# Side-chain swaps in a nanobody against an ArnR1-like protein

A mostly helical site that mixes leucine, isoleucine and tyrosine with charged side chains poses two chemical problems: a binder must cover the nonpolar surface while leaving the charges paired or exposed to water. The target presenting this site was an ArnR1-like winged helix-turn-helix domain-containing protein from Candidatus Bathyarchaeota archaeon.

Target sequence: MRSLNERLRLARAVLRELNRQPLGRTNLEKKIVRRLDVHATHATFEGIFQYLVKSGYVQKSEPKHRAPYRITEKGKKLLEGLQS

Starting nanobody (VHH): QVQLVESGGGVVQPGRSLRLSCAASGFTSGLYTLGWYRQAPGKQRELVASIFNIFDDKNYADSVKGRFTISRDNSKNTMYLQMNSLKPEDTAVYYCAKIVIRRGRSYDYWGQGTQVTVSS

Predicted complex (target, then binder):
Amino acid sequence: MRSLNERLRLARAVLRELNRQPLGRTNLEKKIVRRLDVHATHATFEGIFQYLVKSGYVQKSEPKHRAPYRITEKGKKLLEGLQS
Amino acid sequence: QVQLVESGGGVVQPGRSLRLSCAASGFTSGLYTLGWYRQAPGKQRELVASIFNIFDDKNYADSVKGRFTISRDNSKNTMYLQMNSLKPEDTAVYYCAKIVIRRGRSYDYWGQGTQVTVSS
């Protein structure tokens, strides 16, 4: 089981990146895991990402297949708490 | 304006149970914890149990693990503390708290407290 701190770091990375630009899930995962030095397995990333979508922090930018995701206003408020 | 109101305290015998409620009003968003703290006469206030709003991550003081359960009902904006197998050492004023974290700073909101007395 991933520690709370590891889950928070990954959530912060997802929200920070989507706050800069909308991205598709695959490109987002690649950018976070490989380029931002955030260690996560695919399963861990998928779990955190689905939680953020289900909880309303992140949503598809439009209602179509493979549409990029964007941060919501709720997600921006969560990000403010995660940044320090 | 965030307001927190505790209820459910009382006088009970050892081994019995109580359920505390914390009704919250006012709007908050972002990152926060909800928690129960207690303070016995002559002692410092201590954390009893908390729940993080992200992932619903819970934490308990060692002295209450296995006996107390924190929960919340978001539809009623209410937090609960189920206290089983009460001991005289659990006697204290119990406070609910919401701690909002924003940009490295915390903003704390406290209820008025509810007395729990465990004695024979």

All structures and binding effects reported here were predicted, not measured. Each variant carried script-chosen swaps made on the incumbent, the best design so far. Numbering runs sequentially along each chain, including the nanobody's binding loops, CDR1 to CDR3.

## Contacts across the three loops

Upon swapping Ser29 to Val in CDR1, the complex was predicted to form far less readily. Serine had only grazed target Lys77, and the variant could not be placed reliably. So light a contact did not explain so large a loss.

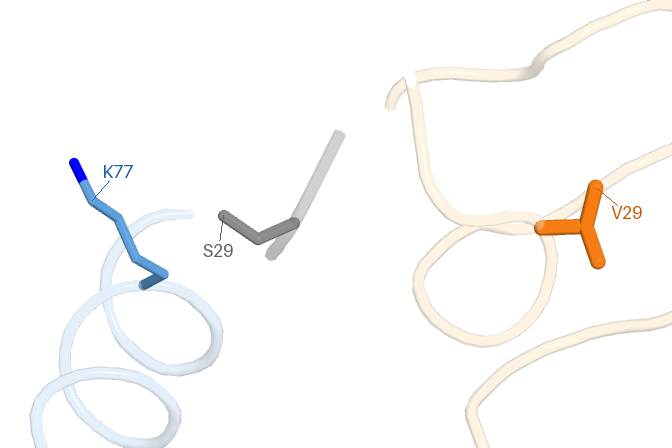
Ser29 to Val overlaid on the earlier pose near target Lys77, with the old side chain gray, the new orange and the target blue. Each close-up shows one of several predicted models, with close polar atoms joined by dashes; the description keeps to bonds found in a majority of the models.

Modeling suggested that Gly30 to Asp in CDR1, with Phe55 to Val in CDR2, greatly loosened binding. No dependable pose emerged. Gly30 had brushed target Lys77 and Leu78, while Phe55 had rested against target Leu4, Arg7, Ile48 and Tyr51, its backbone hydrogen-bonded to that tyrosine. Either losing the ring or adding a charge could have been responsible.

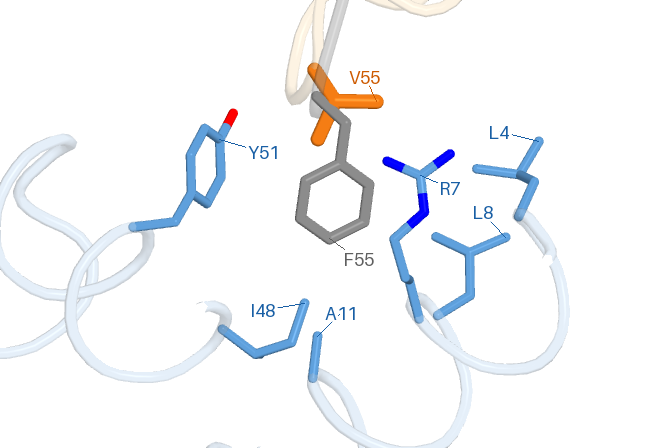
Phe55 to Val overlaid on the earlier pose near target Leu4, Arg7, Ile48 and Tyr51.

Predicted engagement of the target by the Ile101 to Thr variant persisted about unchanged. Both side chains at this CDR3 position only skimmed target Gly81, suggesting a peripheral role. The starting design remained the incumbent.

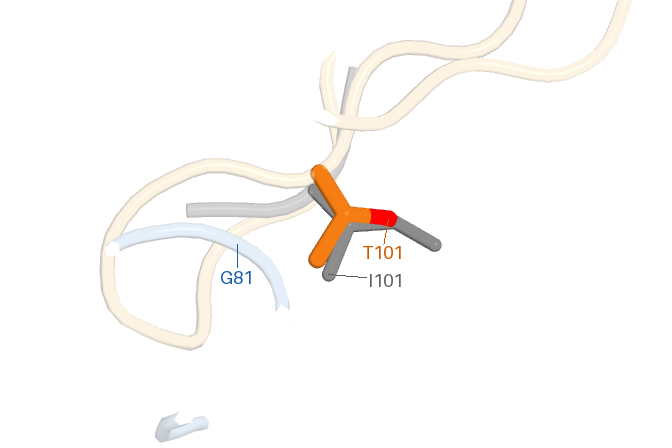
Ile101 to Thr beside target Gly81.

## Position 31 and the nonpolar surface

Predicted affinity for Leu31 to Val in CDR1, with Phe52 to Leu in CDR2, was compromised. Leu31 had covered target Leu78, Gly81 and Leu82, whereas valine reached only Leu82. Position 52 kept target Leu4 but lost Leu8. Binder Asp57 also left target Leu4, and binder Arg103 lost its backbone hydrogen bond to target Glu80. This variant alone could not apportion the cost.

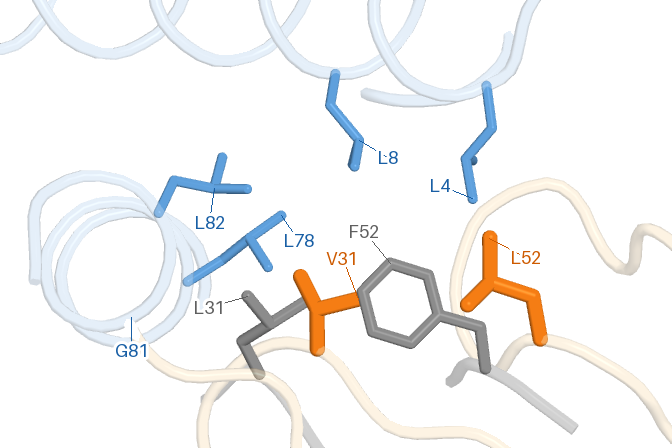
Leu31 to Val and Phe52 to Leu with target Leu4, Leu8, Leu78, Gly81 and Leu82.

Upon swapping Leu31 to Val and Thr33 to Ile, both in CDR1, the complex was expected to form far less readily. The binder's placement became uncertain. Thr33 had made no lasting target contact, so any effect there may have been indirect, perhaps through loop shape.

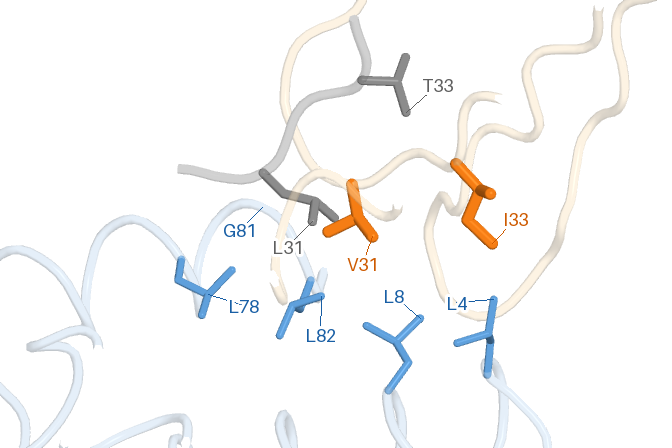
Leu31 to Val and Thr33 to Ile with target Leu4, Leu8, Leu78 and Leu82.

The modeled complex suggested that Leu31 to Met, with Asp57 to Gln in CDR2, loosened binding. Methionine retained target Gly81 and Leu82 but missed Leu78. Neutral glutamine replaced a salt bridge to target Arg7 with a hydrogen bond and gave up Leu4. Target Tyr51 gained a backbone hydrogen bond from binder Asn53 but lost contact with binder Ile54, and the Arg103 bond to target Glu80 disappeared. Poorer packing and lost charge pairing were both plausible causes.

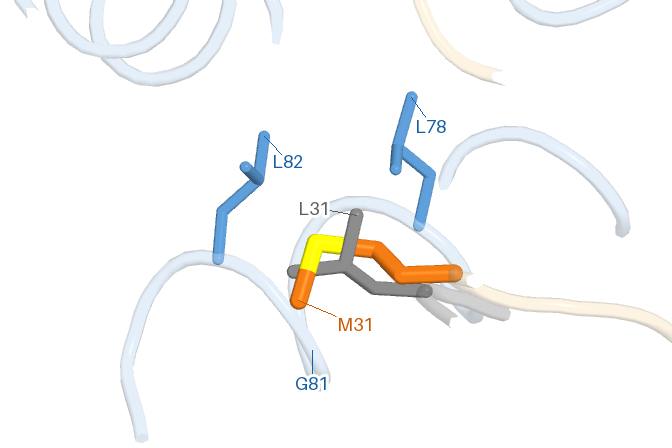
Leu31 to Met with target Leu78, Gly81 and Leu82.

Computed engagement by the variant carrying Leu31 to Tyr and Ile54 to Asn waned sharply. No credible arrangement was found. Ile54, in CDR2, had nestled against target Leu8, Tyr51 and Leu78. Polar asparagine probably suited that surface poorly, and tyrosine may have crowded position 31.

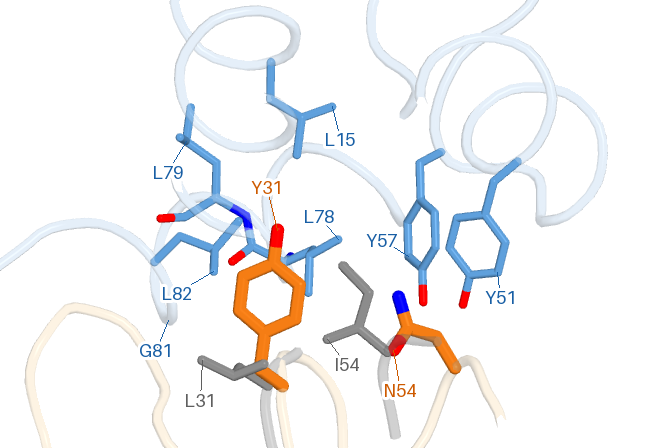
Leu31 to Tyr and Ile54 to Asn overlaid on the earlier pose near target Tyr51, Leu78 and Leu82.

Predicted affinity for Leu31 to Val alone was compromised, leaving the starting design in place. Valine kept target Gly81 and Leu82 but not Leu78. Binder Asn53 gained the backbone bond to target Tyr51, while binder Arg103 lost its bond to Glu80. Since methionine had also missed Leu78, leucine's length and branching both seemed to matter. The steeper loss when Thr33 to Ile was included implied that it carried a further cost.

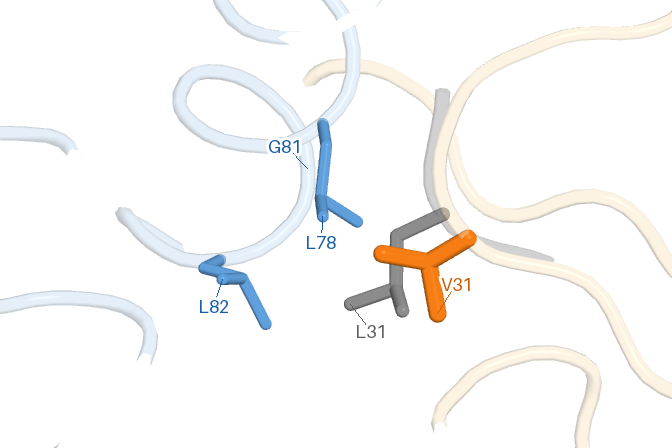
Leu31 to Val with target Leu78, Gly81 and Leu82.

## CDR3, CDR2 and the target's charged residues

Upon swapping Val100 to Ile and Arg103 to Tyr in CDR3, the complex was predicted to form more readily, and this variant became the incumbent. Position 100 made no persistent contact before or after. Tyr103 preserved the backbone-to-backbone hydrogen bond with target Glu80 and also lay against that residue. The added packing was a plausible source of the gain, although neither swap was isolated.

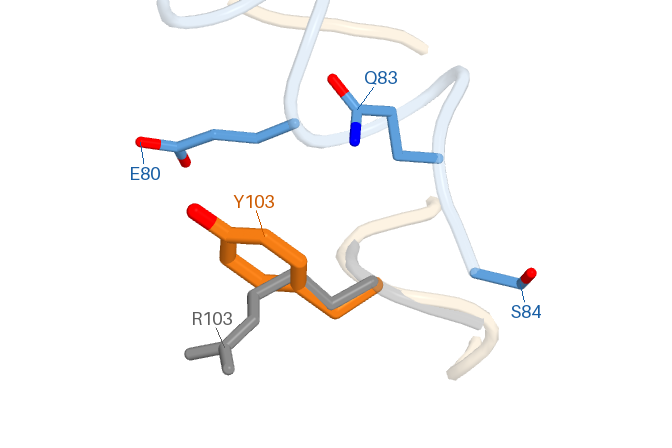
Arg103 to Tyr with target Glu80, Gln83 and Ser84.

Modeling suggested that Phe55 to Tyr with Asp57 to Glu greatly loosened binding relative to the new incumbent. The complex lacked a well-defined geometry. Phe55 had contacted target Arg7, Leu8, Ile48 and Tyr51, and Asp57 had paired with Arg7. Both swaps were conservative, but burying a hydroxyl or lengthening the acidic side chain could have disrupted a close fit.

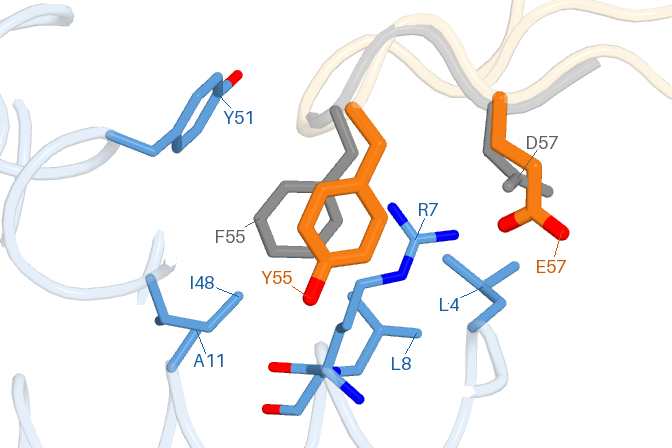
Phe55 to Tyr and Asp57 to Glu overlaid on the earlier pose near target Leu4, Arg7, Ile48 and Tyr51.

Predicted engagement by the variant combining Asp56 to Gly in CDR2 and Arg102 to Ile in CDR3 intensified, and both swaps were carried forward. Neither residue at position 56 held a steady target contact. Ile102 gave up arginine's salt bridge to target Glu80 and only brushed Glu80 and Gly81, but binder Tyr103 now also reached target Gln83 and Ser84. That packing, or glycine's backbone freedom, may have outweighed the lost charge pair.

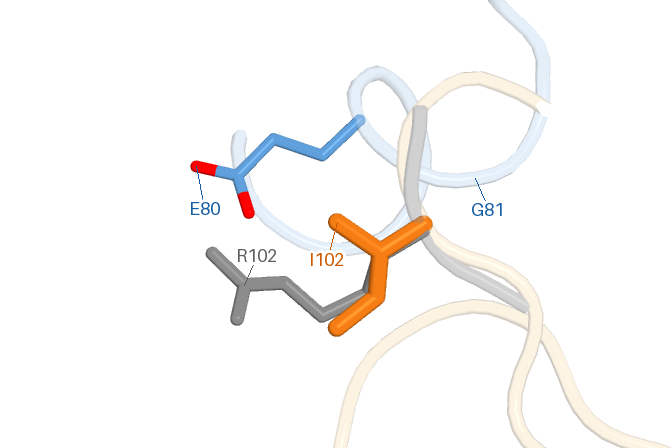
Arg102 to Ile with target Glu80 and Gly81.

## CDR2 and its flanking loops

Expected affinity for Phe55 to Leu was severely compromised. The ring had spanned target Leu4, Arg7, Leu8, Ile48 and Tyr51, and without it no reliable pose was obtained. This single swap indicated that hydrophobicity alone was insufficient, probably because leucine lacks the ring's broad, flat surface.

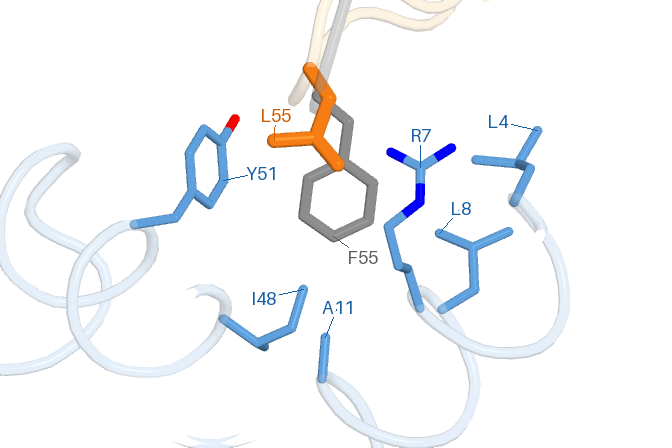
Phe55 to Leu overlaid on the earlier pose near target Leu4, Arg7, Leu8, Ile48 and Tyr51.

Upon swapping Phe52 to Leu alone, the complex was predicted to form more readily, giving a new incumbent. Leucine kept target Leu4 and relinquished Leu8, so the contacts did not explain the gain. The same swap had accompanied Leu31 to Val in a weaker variant, but valine was unfavorable by itself, and the surrounding sequence had since changed.

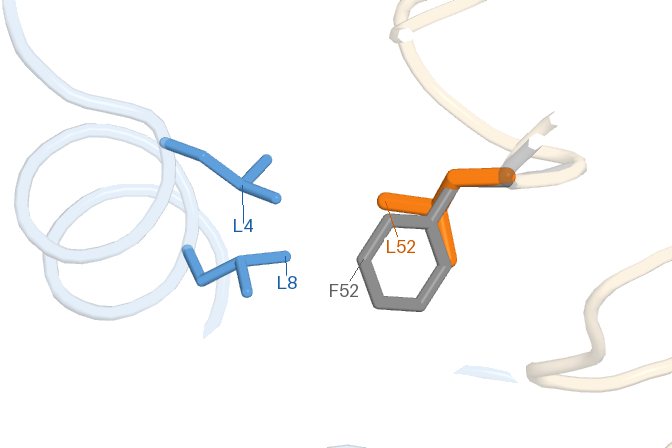
Phe52 to Leu with target Leu4 and Leu8.

Modeling suggested that Ile54 to Trp with Phe55 to Tyr greatly loosened binding. The variant had no convincing placement. Ile54 had fitted against target Leu8, Tyr51, Tyr57 and Leu78, sharing Leu8 and Tyr51 with binder Phe55. Enlarging both neighbors may have overfilled that space.

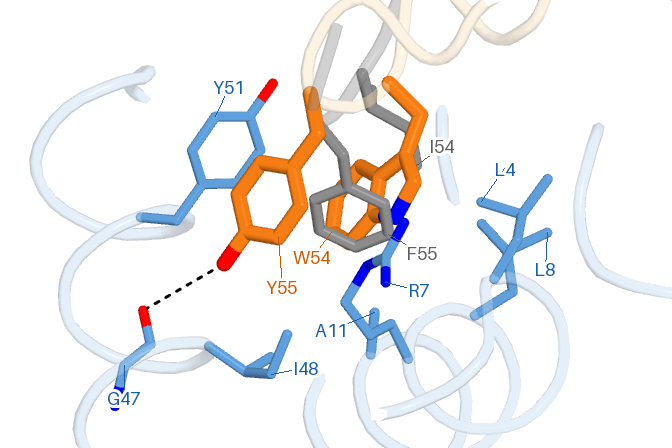
Ile54 to Trp and Phe55 to Tyr with target Leu4, Leu8, Ile48 and Tyr51.

Computed engagement by the variant pairing Asn53 to Leu in CDR2 with Ile102 to Gly in CDR3 waned steeply, and its position was unresolved. Asn53 had lightly touched target Tyr51 and Tyr57, as Ile102 had target Glu80 and Gly81. These marginal contacts offered little explanation, though altered loop conformations were possible.

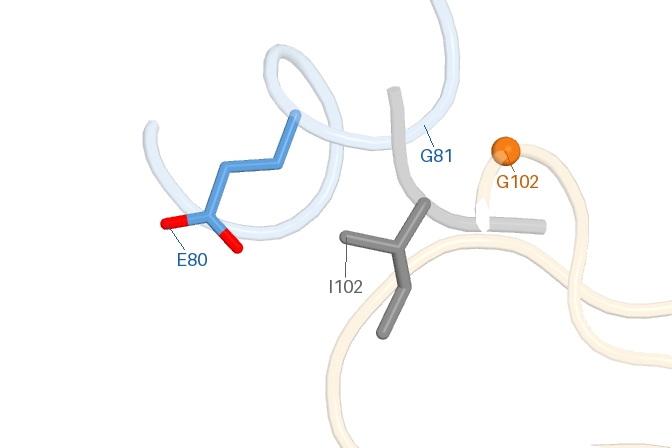
Ile102 to Gly overlaid on the earlier pose near target Glu80 and Gly81.

Predicted affinity for Gly30 to Tyr with Ile54 to Trp was heavily compromised. No trustworthy complex resulted. Gly30 had skirted target Lys77 and Leu78, and Ile54 had also met Leu78. Either aromatic replacement may have been too bulky, and replacing glycine could also have strained CDR1.

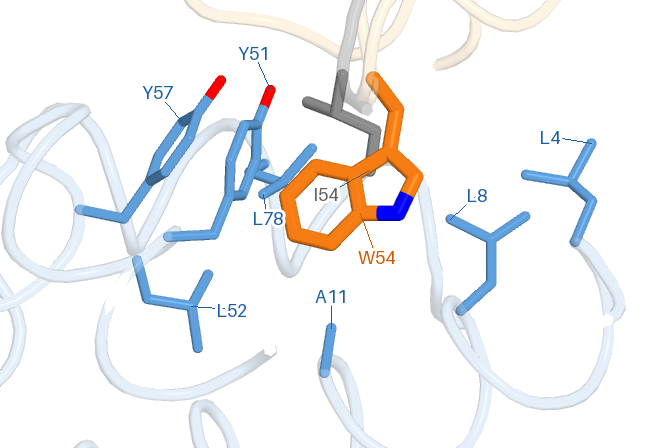
Ile54 to Trp with target Leu8, Tyr51, Tyr57 and Leu78.

Upon swapping Phe55 to Glu and Tyr103 to Arg, the complex was expected to form far less readily. A binding mode could not be assigned with confidence. Glutamate presumably brought a charge into the largely nonpolar site around target Leu8 and Ile48, while arginine replaced the tyrosine that had covered target Glu80, Gln83 and Ser84. Their separate effects were unknown.

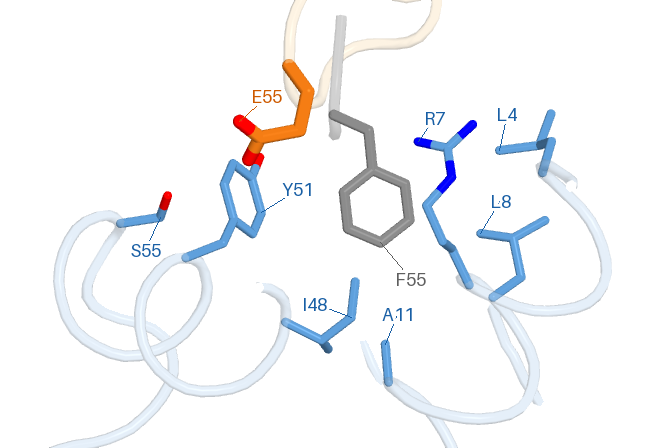
Phe55 to Glu overlaid on the earlier pose near target Arg7, Leu8, Ile48 and Tyr51.

## The interface as a whole

The best design carried Phe52 to Leu, Asp56 to Gly, Val100 to Ile, Arg102 to Ile and Arg103 to Tyr. It was predicted to bind far better than the start, with a confidently modeled interface.

Final sequence: QVQLVESGGGVVQPGRSLRLSCAASGFTSGLYTLGWYRQAPGKQRELVASILNIFGDKNYADSVKGRFTISRDNSKNTMYLQMNSLKPEDTAVYYCAKIIIIYGRSYDYWGQGTQVTVSS

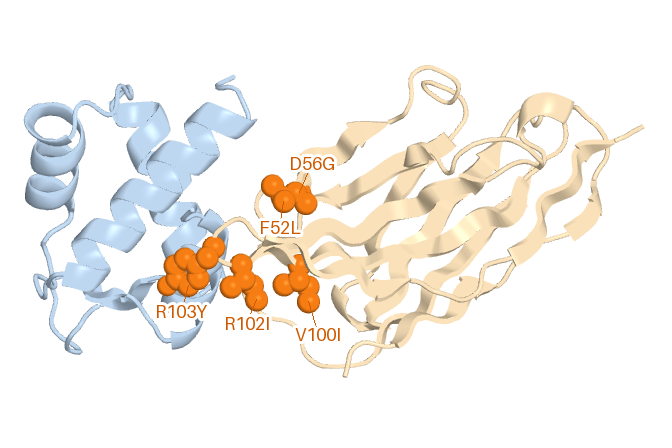
The final complex, with the target pale blue, the binder pale orange and side chains differing from the start as orange spheres.

The predictions favored a closely fitted nonpolar center. On the binder, this meant a phenylalanine ring at 55 against target Leu4, Arg7, Leu8, Ile48 and Tyr51, a branched isoleucine at 54, and leucines at 31 and 52 reaching target Leu78 and Leu4, respectively.

Around that center, they favored keeping small, polar Ser29 against target Lys77 and the short acid Asp57 paired with target Arg7. In CDR3, aromatic Tyr103 lay along target Glu80, Gln83 and Ser84, while the backbones of binder Tyr103 and Gly104 bonded to those of target Glu80 and Gln83. A salt bridge from position 102 was dispensable.

Single swaps argued against valine at 29 or 31 and leucine at 55. With less certainty, combined swaps argued against bulk or charge at 30, isoleucine at 33, polar or oversized residues at 54 and 55, and longer side chains at 57.